Predicted Effects of Side-Chain Swaps in an Antibody Fv Against a DUF2288 Domain-Containing Protein

The target was a DUF2288 domain-containing protein, a member of a family named for its unknown function. The binder was an antibody Fv, with a heavy chain (HC) and a light chain (LC). All structures and outcomes described here were computed by a prediction model, not measured, so whether any of these designs really binds is unknown. Residues are numbered sequentially along each chain shown.

Target sequence: MSSPQSPEEIKAKLNLETSRIHWHELQTYYARGQVVRVAPELDLLNVAAQLAADNKAQFEHWMSGGQVGEVAPDLARAWYDRNAELWAVVIAPWVLVQDRSGERLH

Starting design: VH: QVQLVQSGAEVKKPGASVKVSCKASGYTFTSPYISWVRQAPGQGLEWMGWINHNSGETNYAQKLQGRVTMTTDTSTSTAYMELRSLRSDDTAVYYCARGLGFFPSLLGLWGRGTLVTVSS VL: DIQMTQSPSSVSASVGDRVTITCRASQGIYLYLAWYQQKPGKAPKLLIYAADDLQSGVPSRFSGSGSGTDFTLTISSLQPEDFATYYCQQRFDYPLTFGGGTKVEIK

This is the structural model for those sequences.
Amino acid sequence: MSSPQSPEEIKAKLNLETSRIHWHELQTYYARGQVVRVAPELDLLNVAAQLAADNKAQFEHWMSGGQVGEVAPDLARAWYDRNAELWAVVIAPWVLVQDRSGERLH
Amino acid sequence: QVQLVQSGAEVKKPGASVKVSCKASGYTFTSPYISWVRQAPGQGLEWMGWINHNSGETNYAQKLQGRVTMTTDTSTSTAYMELRSLRSDDTAVYYCARGLGFFPSLLGLWGRGTLVTVSS
Amino acid sequence: DIQMTQSPSSVSASVGDRVTITCRASQGIYLYLAWYQQKPGKAPKLLIYAADDLQSGVPSRFSGSGSGTDFTLTISSLQPEDFATYYCQQRFDYPLTFGGGTKVEIK
Repeated sequence: MSSPQSPEEIKAKLNLETSRIHWHELQTYYARGQVVRVAPELDLLNVAAQLAADNKAQFEHWMSGGQVGEVAPDLARAWYDRNAELWAVVIAPWVLVQDRSGERLH
Repeated sequence: QVQLVQSGAEVKKPGASVKVSCKASGYTFTSPYISWVRQAPGQGLEWMGWINHNSGETNYAQKLQGRVTMTTDTSTSTAYMELRSLRSDDTAVYYCARGLGFFPSLLGLWGRGTLVTVSS
Repeated sequence: DIQMTQSPSSVSASVGDRVTITCRASQGIYLYLAWYQQKPGKAPKLLIYAADDLQSGVPSRFSGSGSGTDFTLTISSLQPEDFATYYCQQRFDYPLTFGGGTKVEIK
């Protein structure tokens, strides 16, 4: 436990802390610039593990492709209006959120 | 440490164009955006728009739509703002700024500004 | 567009004074407000975000408060380096808009 954790070990720990949360509960975090949008095609726990491991190259790739980034103001208002339920995981100070309703996992 | 280095002052005539550069010394996963804000002499701040430094996606203030173009050159980590059909009321200091966190709207790091003077 | 109204437009104050600056939004913006400090000939500097969170390196004499439409920046004991113009800025919706500024001058 004193050595750096591998991404796989971090992912296992984060699975126990993933929760569903409503957008209204995230407003303070959003105001602070702490909410990170994760595209529905990505594995939320893998993204969280890479963030915890400070994998800058992987994040640069995802942000370049629009798969990870801000919750744009128009999306935030849409989520606010319906009080969207999102999957979330915390890697302090960040809250990673994912809207799985649009993906329709089959 | 991230820094934003802007191009030098410019003097233009009405009807001309100006292209201001902003070289970023890198970006973090927390904010790939470069915003542009201008300030006319003795006046307040006016947001012009932003560009995602990585993807090239843009968002322009509607007042400037059709006259402004923001671009990037990723090989040099440089963002550009071009303003066309210049008028005397475009005389201002033009700032580039990077966001804090993942939001282009929190302007945490600013360039020193580029004075653009438009005079007949 | 969301209009941001600052008052006063200027204030003359002495070192050690308590200075209060207000900012009103034309509609509710929750906590999506930032304060910037700008000294003559310099770029603005982010001071406070999310209405009351101090940016790293900002002295504790600065504080922000408010939510919704009415916001306040307070300098509890003015220092020589605090003579500047202060701007509020909303980030609730585009276009981003700033208040007209409050110039804090030495008396």

In its modelled pose, the starting design lay across target helices, strands and the loop around Gly69 to Ala72. On the HC side, Phe29 in CDR-H1 sat against target Leu51, Phe59, Met63 and Trp94. Phe102 in CDR-H3 filled the neighboring space by target Val36, Met63, Gly69 and Trp94. Next to it, HC Phe103 reached target Tyr30, Gly33 and Glu70, while HC Pro104 leaned on Glu70. The LC covered the other side. Its Tyr32 hydrogen-bonded to target Gln27 and packed against Tyr30 and Ala31, Asp53 formed a salt bridge with target Arg32, Asp93 formed one with target Arg77, and Arg91 hydrogen-bonded to the backbone of target Tyr30 and Ala31.

1. The first mutant carried LC Asp53 to Thr, in CDR-L2, and was predicted to bind worse than the starting design, which remained the best design so far. Asp53 had packed against target Arg32 and paired its negative charge with that residue's positive one. Threonine is polar but uncharged, so it could not keep the salt bridge. The model gave no reliable placement for the new side chain, however, and the cause of the drop stays open.

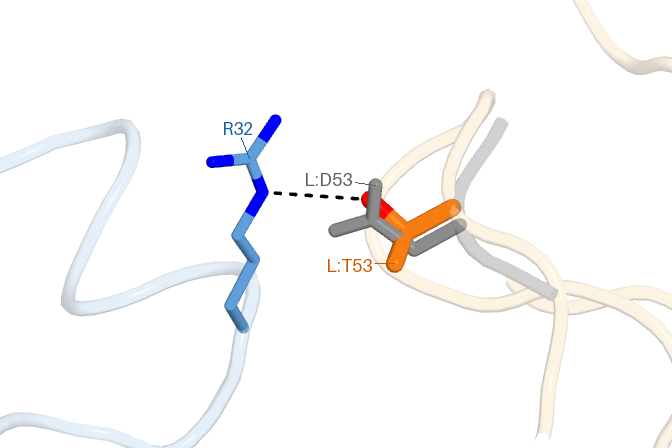
Close-up of LC Asp53 to Thr beside target Arg32, with the old side chain in gray, the new one in orange and the target in blue. In every panel, a dashed line is a polar contact in that particular model; some don't hold up in repeat predictions, and the text doesn't count them.

2. HC Pro104 to Arg, near the middle of CDR-H3, gave a mutant inferior by the score to the starting design, which was kept. Proline had offered only a packing contact with target Glu70. An arginine might be expected to suit that acidic residue, but its position was not predicted with confidence, and the contacts do not explain the result.

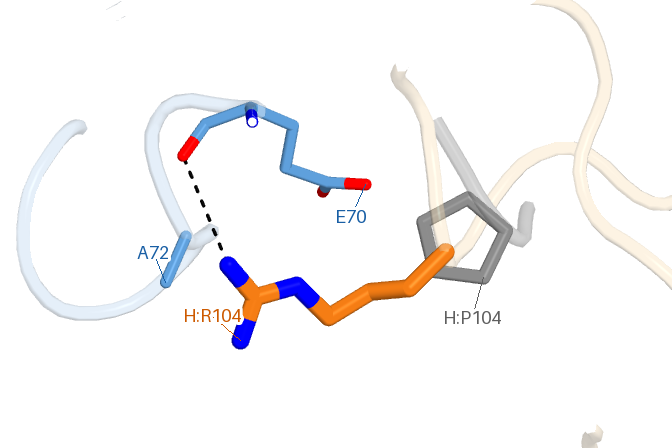
Close-up of HC Pro104 to Arg, with target Glu70 and Ala72.

3. Two swaps were made together, HC Tyr33 to Arg in CDR-H1 and LC Ala50 to Ser in CDR-L2, and the double mutant was a poorer predicted binder than the starting design, which again stood. HC Tyr33 had only grazed target Glu70, whereas LC Ala50 had packed against target Ala31 and Arg32. Neither new side chain was placed reliably, and the result cannot be divided between them.

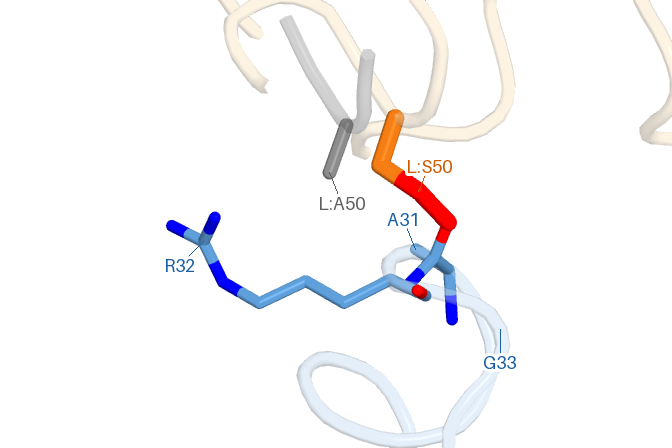
Close-up of LC Ala50 to Ser, with target Ala31, Arg32 and Gly33.

4. With HC Phe102 to Leu, in CDR-H3, the mutant underperformed the starting design in silico and was not carried forward. The phenylalanine had packed against target Val36, Met63, Gly69 and Trp94, a largely nonpolar patch. Leucine is also nonpolar, but it is smaller and has no aromatic ring, which probably left this patch less well filled. The new contacts themselves could not be read with confidence.

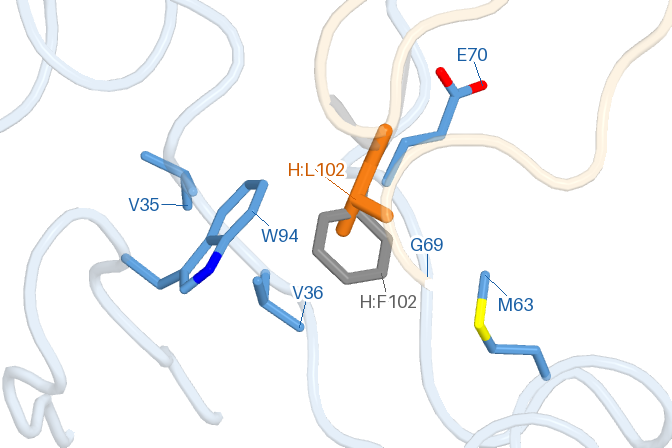
Close-up of HC Phe102 to Leu, with target Val35, Val36, Met63, Gly69, Glu70 and Trp94.

5. Four swaps came together: HC Phe103 to Asn, HC Pro104 to Arg, LC Leu31 to Val and LC Tyr94 to Glu. This mutant was predicted to bind better than the starting design and became the best design so far. HC Phe103 had packed on target Tyr30, Gly33 and Glu70; Asn103 instead used its side chain to hydrogen-bond to the backbone of Tyr30. HC Arg104 formed a salt bridge with target Glu70 and a hydrogen bond through its own backbone, where proline had only packed. LC Val31 still touched Ala31 lightly, and LC Glu94 still packed on target Pro73. The new polar and charged contacts may have helped, but no single swap can be credited.

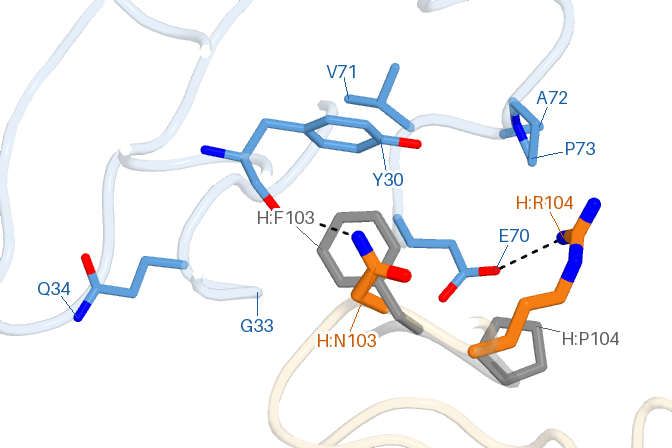
Close-up of HC Phe103 to Asn and HC Pro104 to Arg, with target Tyr30, Gly33, Gln34, Glu70, Val71, Ala72 and Pro73.

6. HC Gly101 to Thr and LC Tyr30 to Phe, tried as a pair, scored about level with the best design so far, which was retained. HC Gly101 had scarcely met target Gly33 and Trp94, while Thr101 packed on Gly33. In CDR-L1, both Tyr30 and Phe30 packed on target Gln27. Keeping the aromatic ring there likely preserved that contact. HC Arg104 also gained packing on target Pro73, and LC Ala50 on target Arg32, without a clear predicted benefit.

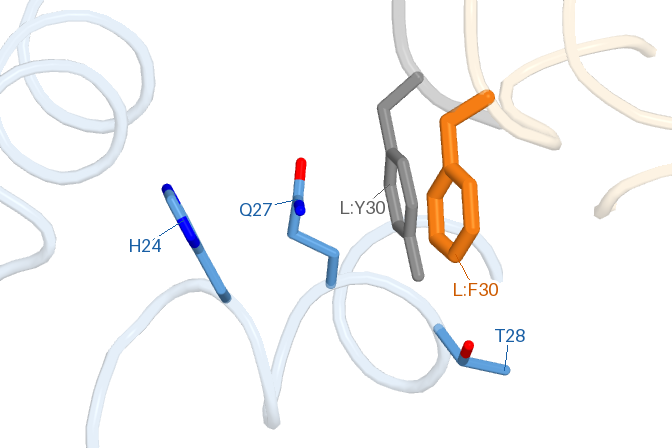
Close-up of LC Tyr30 to Phe, with target His24, Gln27 and Thr28.

7. The next mutant combined HC Asn103 to Phe, HC Arg104 to Pro, LC Tyr32 to Ala and LC Glu94 to Tyr, and it was far inferior by the score to the best design so far, which did not change. Three of these swaps restored residues of the starting design. The fourth removed LC Tyr32, which had hydrogen-bonded to target Gln27 and packed on Gln27, Tyr30 and Ala31. Loss of the HC Arg104 charge opposite Glu70 and of the LC Tyr32 ring may both have contributed, but no new side chain was placed reliably and the shares cannot be separated.

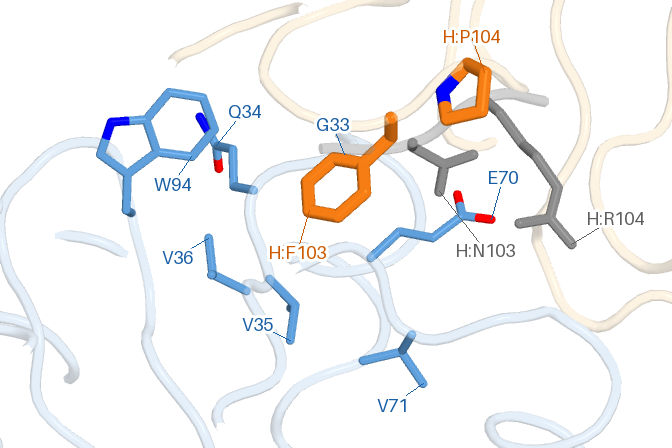
Close-up of HC Asn103 to Phe and HC Arg104 to Pro, with target Gly33, Gln34, Val35, Val36, Glu70, Val71 and Trp94.

8. LC Tyr30 to Glu, in CDR-L1, made a poorer predicted binder than the best design so far, which was kept. The tyrosine had packed on target Gln27. Glutamate replaces an aromatic ring with a negative charge, a likely handicap for that packing, although the model did not settle the new side chain's position.

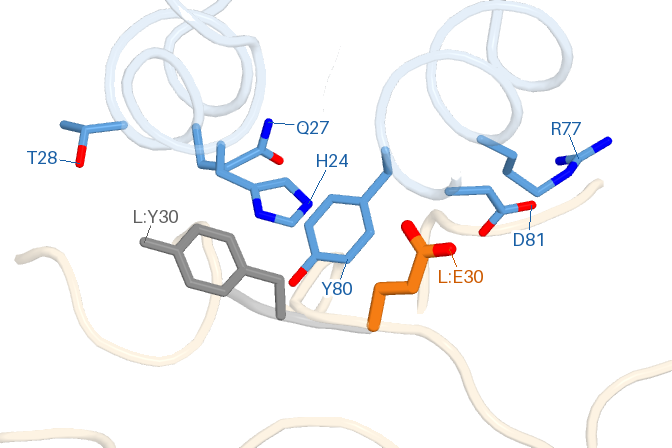
Close-up of LC Tyr30 to Glu, with target His24, Gln27, Thr28, Arg77, Tyr80 and Asp81.

9. HC Leu100 to Phe and HC Arg104 to Leu, both in CDR-H3, together left the score about where it was, so the best design so far was unchanged. HC Phe100 brushed target Arg32 and Gly33, much as Leu100 had brushed Gly33. HC Leu104 could not form the salt bridge with target Glu70, yet its backbone kept the hydrogen bond there, and its side chain packed on both Glu70 and Pro73. That nonpolar packing may have offset the lost charge pair.

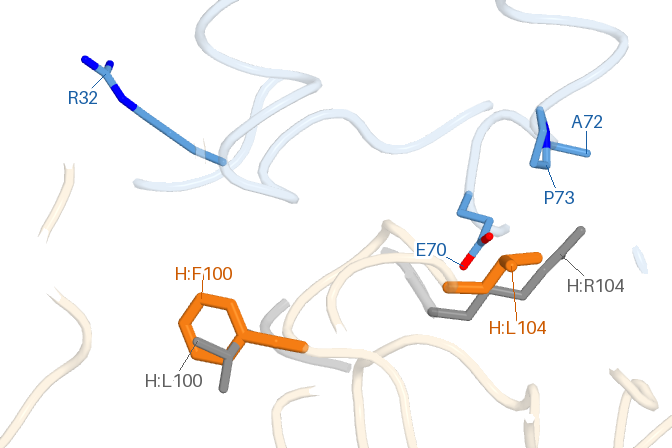
Close-up of HC Arg104 to Leu and HC Leu100 to Phe, with target Arg32, Glu70, Ala72 and Pro73.

10. Four swaps, HC Asn103 to Pro, HC Arg104 to Pro, LC Tyr30 to Met and LC Tyr32 to Val, were predicted to bind worse than the best design so far, which stood. The binder also shifted on the target. HC Pro103 packed on target Val36 and Trp94 but lost asparagine's hydrogen bond to the backbone of Tyr30. HC Pro104 kept only a faint contact with Glu70. LC Met30 still packed on Gln27 and added Tyr80, while LC Val32 lost the hydrogen bond to Gln27. In the new pose HC Phe102 gave up its backbone hydrogen bond with target Gly33, and HC Glu57 came near target Asp74, a pairing of like charges. The lost polar contacts probably mattered, but the swaps cannot be ranked.

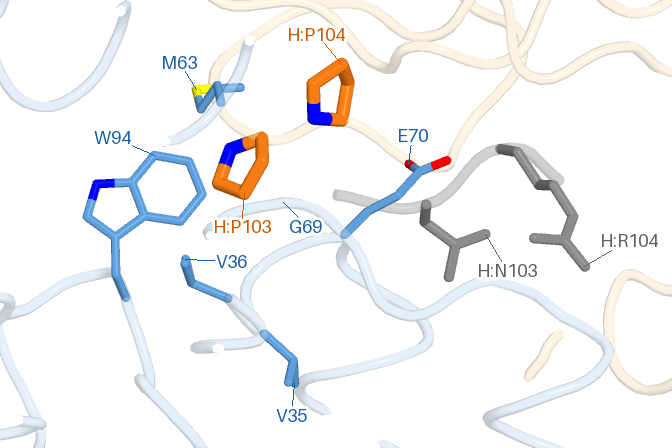
Close-up of HC Asn103 to Pro and HC Arg104 to Pro, the old binder laid onto the new pose, with target Val35, Val36, Met63, Gly69, Glu70 and Trp94.

11. LC Asp53 to Thr, the swap of the first mutant, was made again on the improved background, and here it outperformed the best design so far in silico and took its place. The aspartate's salt bridge with target Arg32 was replaced by a hydrogen bond from threonine to the same residue. A polar side chain therefore still met Arg32. Why the uncharged one scored higher here but lower on the starting design is not explained by the contacts; the surrounding residues differed.

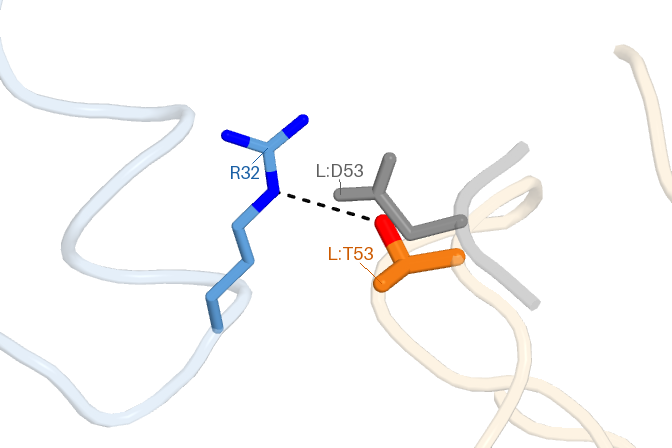
Close-up of LC Asp53 to Thr on the later background, with target Arg32.

12. LC Tyr32 to Asn yielded a mutant inferior by the score to the best design so far, which was retained. Tyr32 had hydrogen-bonded to target Gln27 and packed on Tyr30 and Ala31; Asn32 only skimmed the latter two. Asparagine is smaller and lacks the ring, which probably explains the thinner contact. On the HC, Pro32 gained packing on target Met63, but Tyr27 lost Glu60, and Tyr33 and Phe102 both lost Glu70.

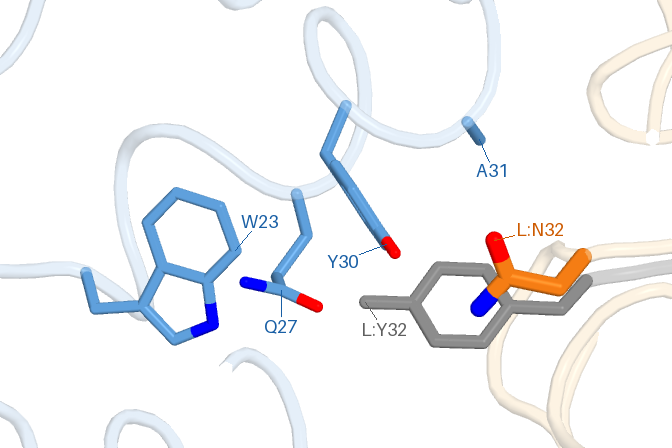
Close-up of LC Tyr32 to Asn, with target Trp23, Gln27, Tyr30 and Ala31.

13. HC Arg104 to Lys was predicted to bind far worse than the best design so far, and was dropped. Arginine had held target Glu70 by a salt bridge, by packing and by a hydrogen bond from its backbone. Lysine carries the same positive charge, so charge alone does not seem to be enough here. With no trustworthy position for Lys104, the contacts cannot say more.

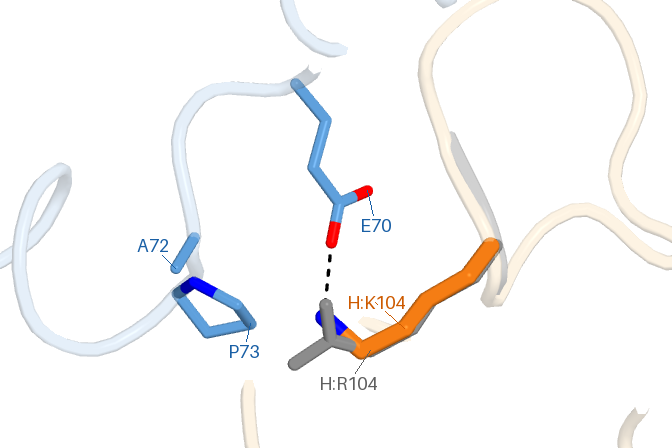
Close-up of HC Arg104 to Lys, with target Glu70, Ala72 and Pro73.

14. HC Tyr33 to Val and LC Phe92 to His were introduced together, and the double mutant was superior by the score, becoming the best design so far. Both positions lost contact: HC Val33 merely grazed target Glu70, where tyrosine had packed, and LC His92 no longer held target Arg77, on which Phe92 had packed. Elsewhere, the HC Asn103 side chain regained its hydrogen bond to the backbone of target Tyr30. That bond may have contributed to the gain, but the two swaps were not tested apart.

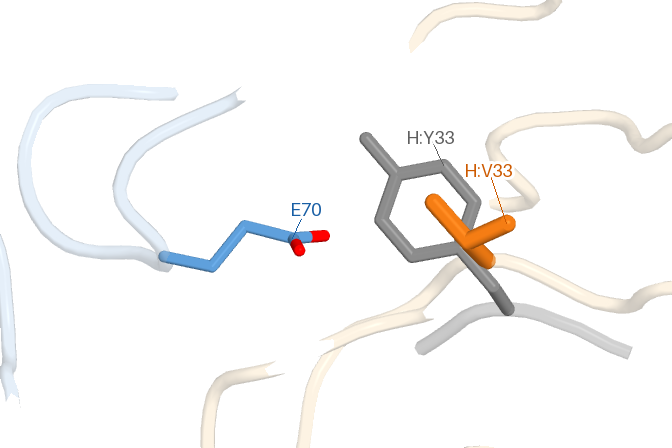
Close-up of HC Tyr33 to Val, with target Glu70.

15. HC Ser31 to Tyr, in CDR-H1, was a poorer predicted binder than the best design so far, which stayed in place. Serine had hydrogen-bonded to target Glu70; tyrosine packed on Gly69 and Glu70 instead. Meanwhile HC Phe29 lost target Met63, HC Asn54 lost its hydrogen bond to the backbone of Met63, and LC Tyr30 lost one to Thr28. The larger side chain probably disturbed its surroundings more than its own packing repaid.

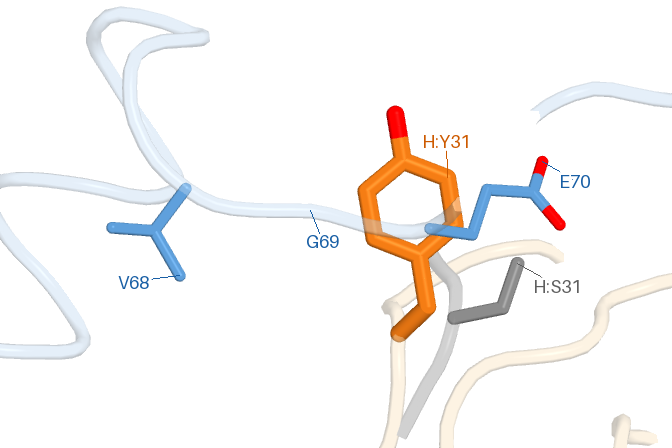
Close-up of HC Ser31 to Tyr, with target Val68, Gly69 and Glu70.

16. HC Leu100 to Met was predicted to bind about as well as the best design so far, which was kept. Both side chains made only marginal contact with target Gly33. They are similar in size and both nonpolar, so a small effect is unsurprising.

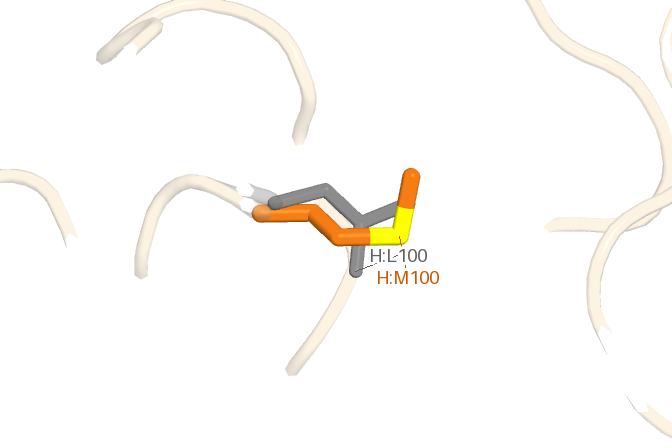
Close-up of HC Leu100 to Met, where no target residue is close enough to be drawn.

17. HC Arg104 to Pro, now made alone, underperformed the best design so far by a wide margin in silico, and the arginine stayed. Arg104 had packed on target Glu70, Ala72 and Pro73, formed a salt bridge with Glu70 and hydrogen-bonded to it through its backbone. Pro104 kept only packing on Glu70. The loss of both polar contacts is a likely reason. HC Ser31 and LC Glu94 gained some packing, on target Glu70 and Pro73, but LC Glu94 also came close to Asp74, which carries the same charge.

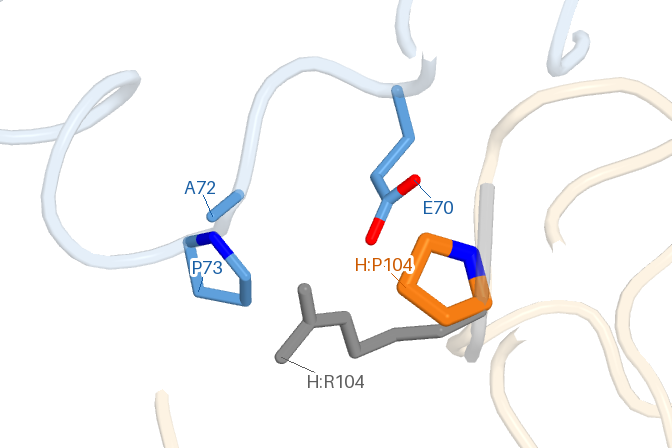
Close-up of HC Arg104 to Pro, with target Glu70, Ala72 and Pro73.

18. LC Arg91 to Ala, in CDR-L3, was predicted to bind better than the best design so far and replaced it. The arginine side chain had hydrogen-bonded to the backbone of target Ala31, and alanine made no lasting contact with the target. LC Tyr30 also lost its hydrogen bond to target Thr28. The listed contacts show only losses, so they do not account for the improvement.

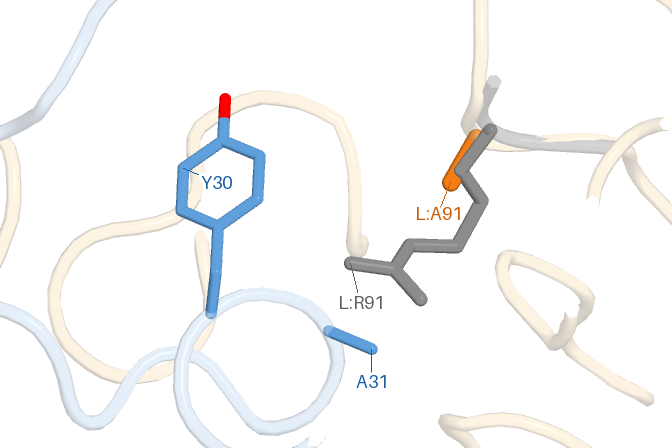
Close-up of LC Arg91 to Ala, with target Tyr30 and Ala31.

This last mutant was the best overall and scored far above the starting design. It differed by HC Val33, Asn103 and Arg104, and by LC Val31, Thr53, Ala91, His92 and Glu94.

Final design: VH: QVQLVQSGAEVKKPGASVKVSCKASGYTFTSPVISWVRQAPGQGLEWMGWINHNSGETNYAQKLQGRVTMTTDTSTSTAYMELRSLRSDDTAVYYCARGLGFNRSLLGLWGRGTLVTVSS VL: DIQMTQSPSSVSASVGDRVTITCRASQGIYVYLAWYQQKPGKAPKLLIYAADTLQSGVPSRFSGSGSGTDFTLTISSLQPEDFATYYCQQAHDEPLTFGGGTKVEIK

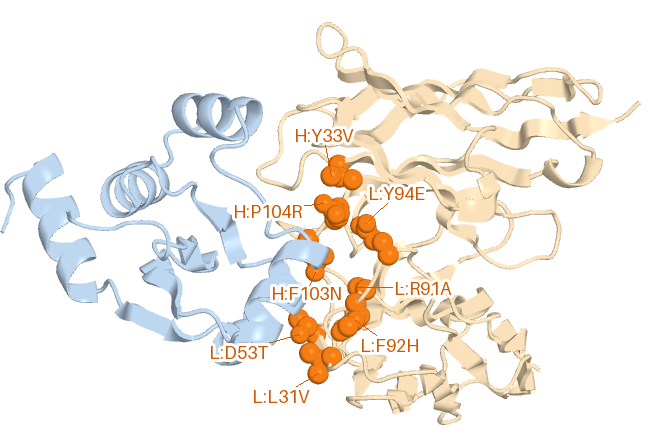
The whole final complex, with the target in pale blue, the binder in pale orange and the side chains that differ from the start as orange spheres.

What This Target Wants from a Binder

The predictions favor a large aromatic side chain at HC 102, set against target Val36, Met63 and Trp94; leucine was worse there. HC Phe29 lies on the same nonpolar patch but was never varied. Beside it, HC 104 faces target Glu70. Arginine is the favored choice in the improved background, where lysine and proline alone were both far worse. Leucine, tested along with a swap at HC 100, held level, so a salt bridge may not be essential if the backbone hydrogen bond and packing remain. Arginine alone did not help the starting design, so its value appears to depend on its neighbors.

At HC 103, asparagine can reach the backbone of target Tyr30, though its benefit was never isolated. HC 31 favors a small polar serine over a bulky tyrosine. HC 100 tolerates leucine or methionine, and phenylalanine when paired with Leu104.

On the LC, the predictions favor keeping Tyr32, which both hydrogen-bonds to target Gln27 and packs on Tyr30 and Ala31. Asparagine was worse, and alanine and valine appeared only in mutants that lost ground. LC 30 favors an aromatic residue near Gln27 and disfavors glutamate. At LC 53, opposite target Arg32, threonine is favored in the improved background and aspartate in the original one. Alanine is favored over arginine at LC 91, for reasons the contacts leave unclear. The valine at HC 33 and histidine at LC 92 were favored only as a pair. LC Asp93, which forms a salt bridge with target Arg77, was never tested.

The main things to avoid are proline or lysine at HC 104, a negative charge at LC 30, and losing the ring at LC 32. A swap that fails in one background may also deserve a second trial in another, as LC 53 showed.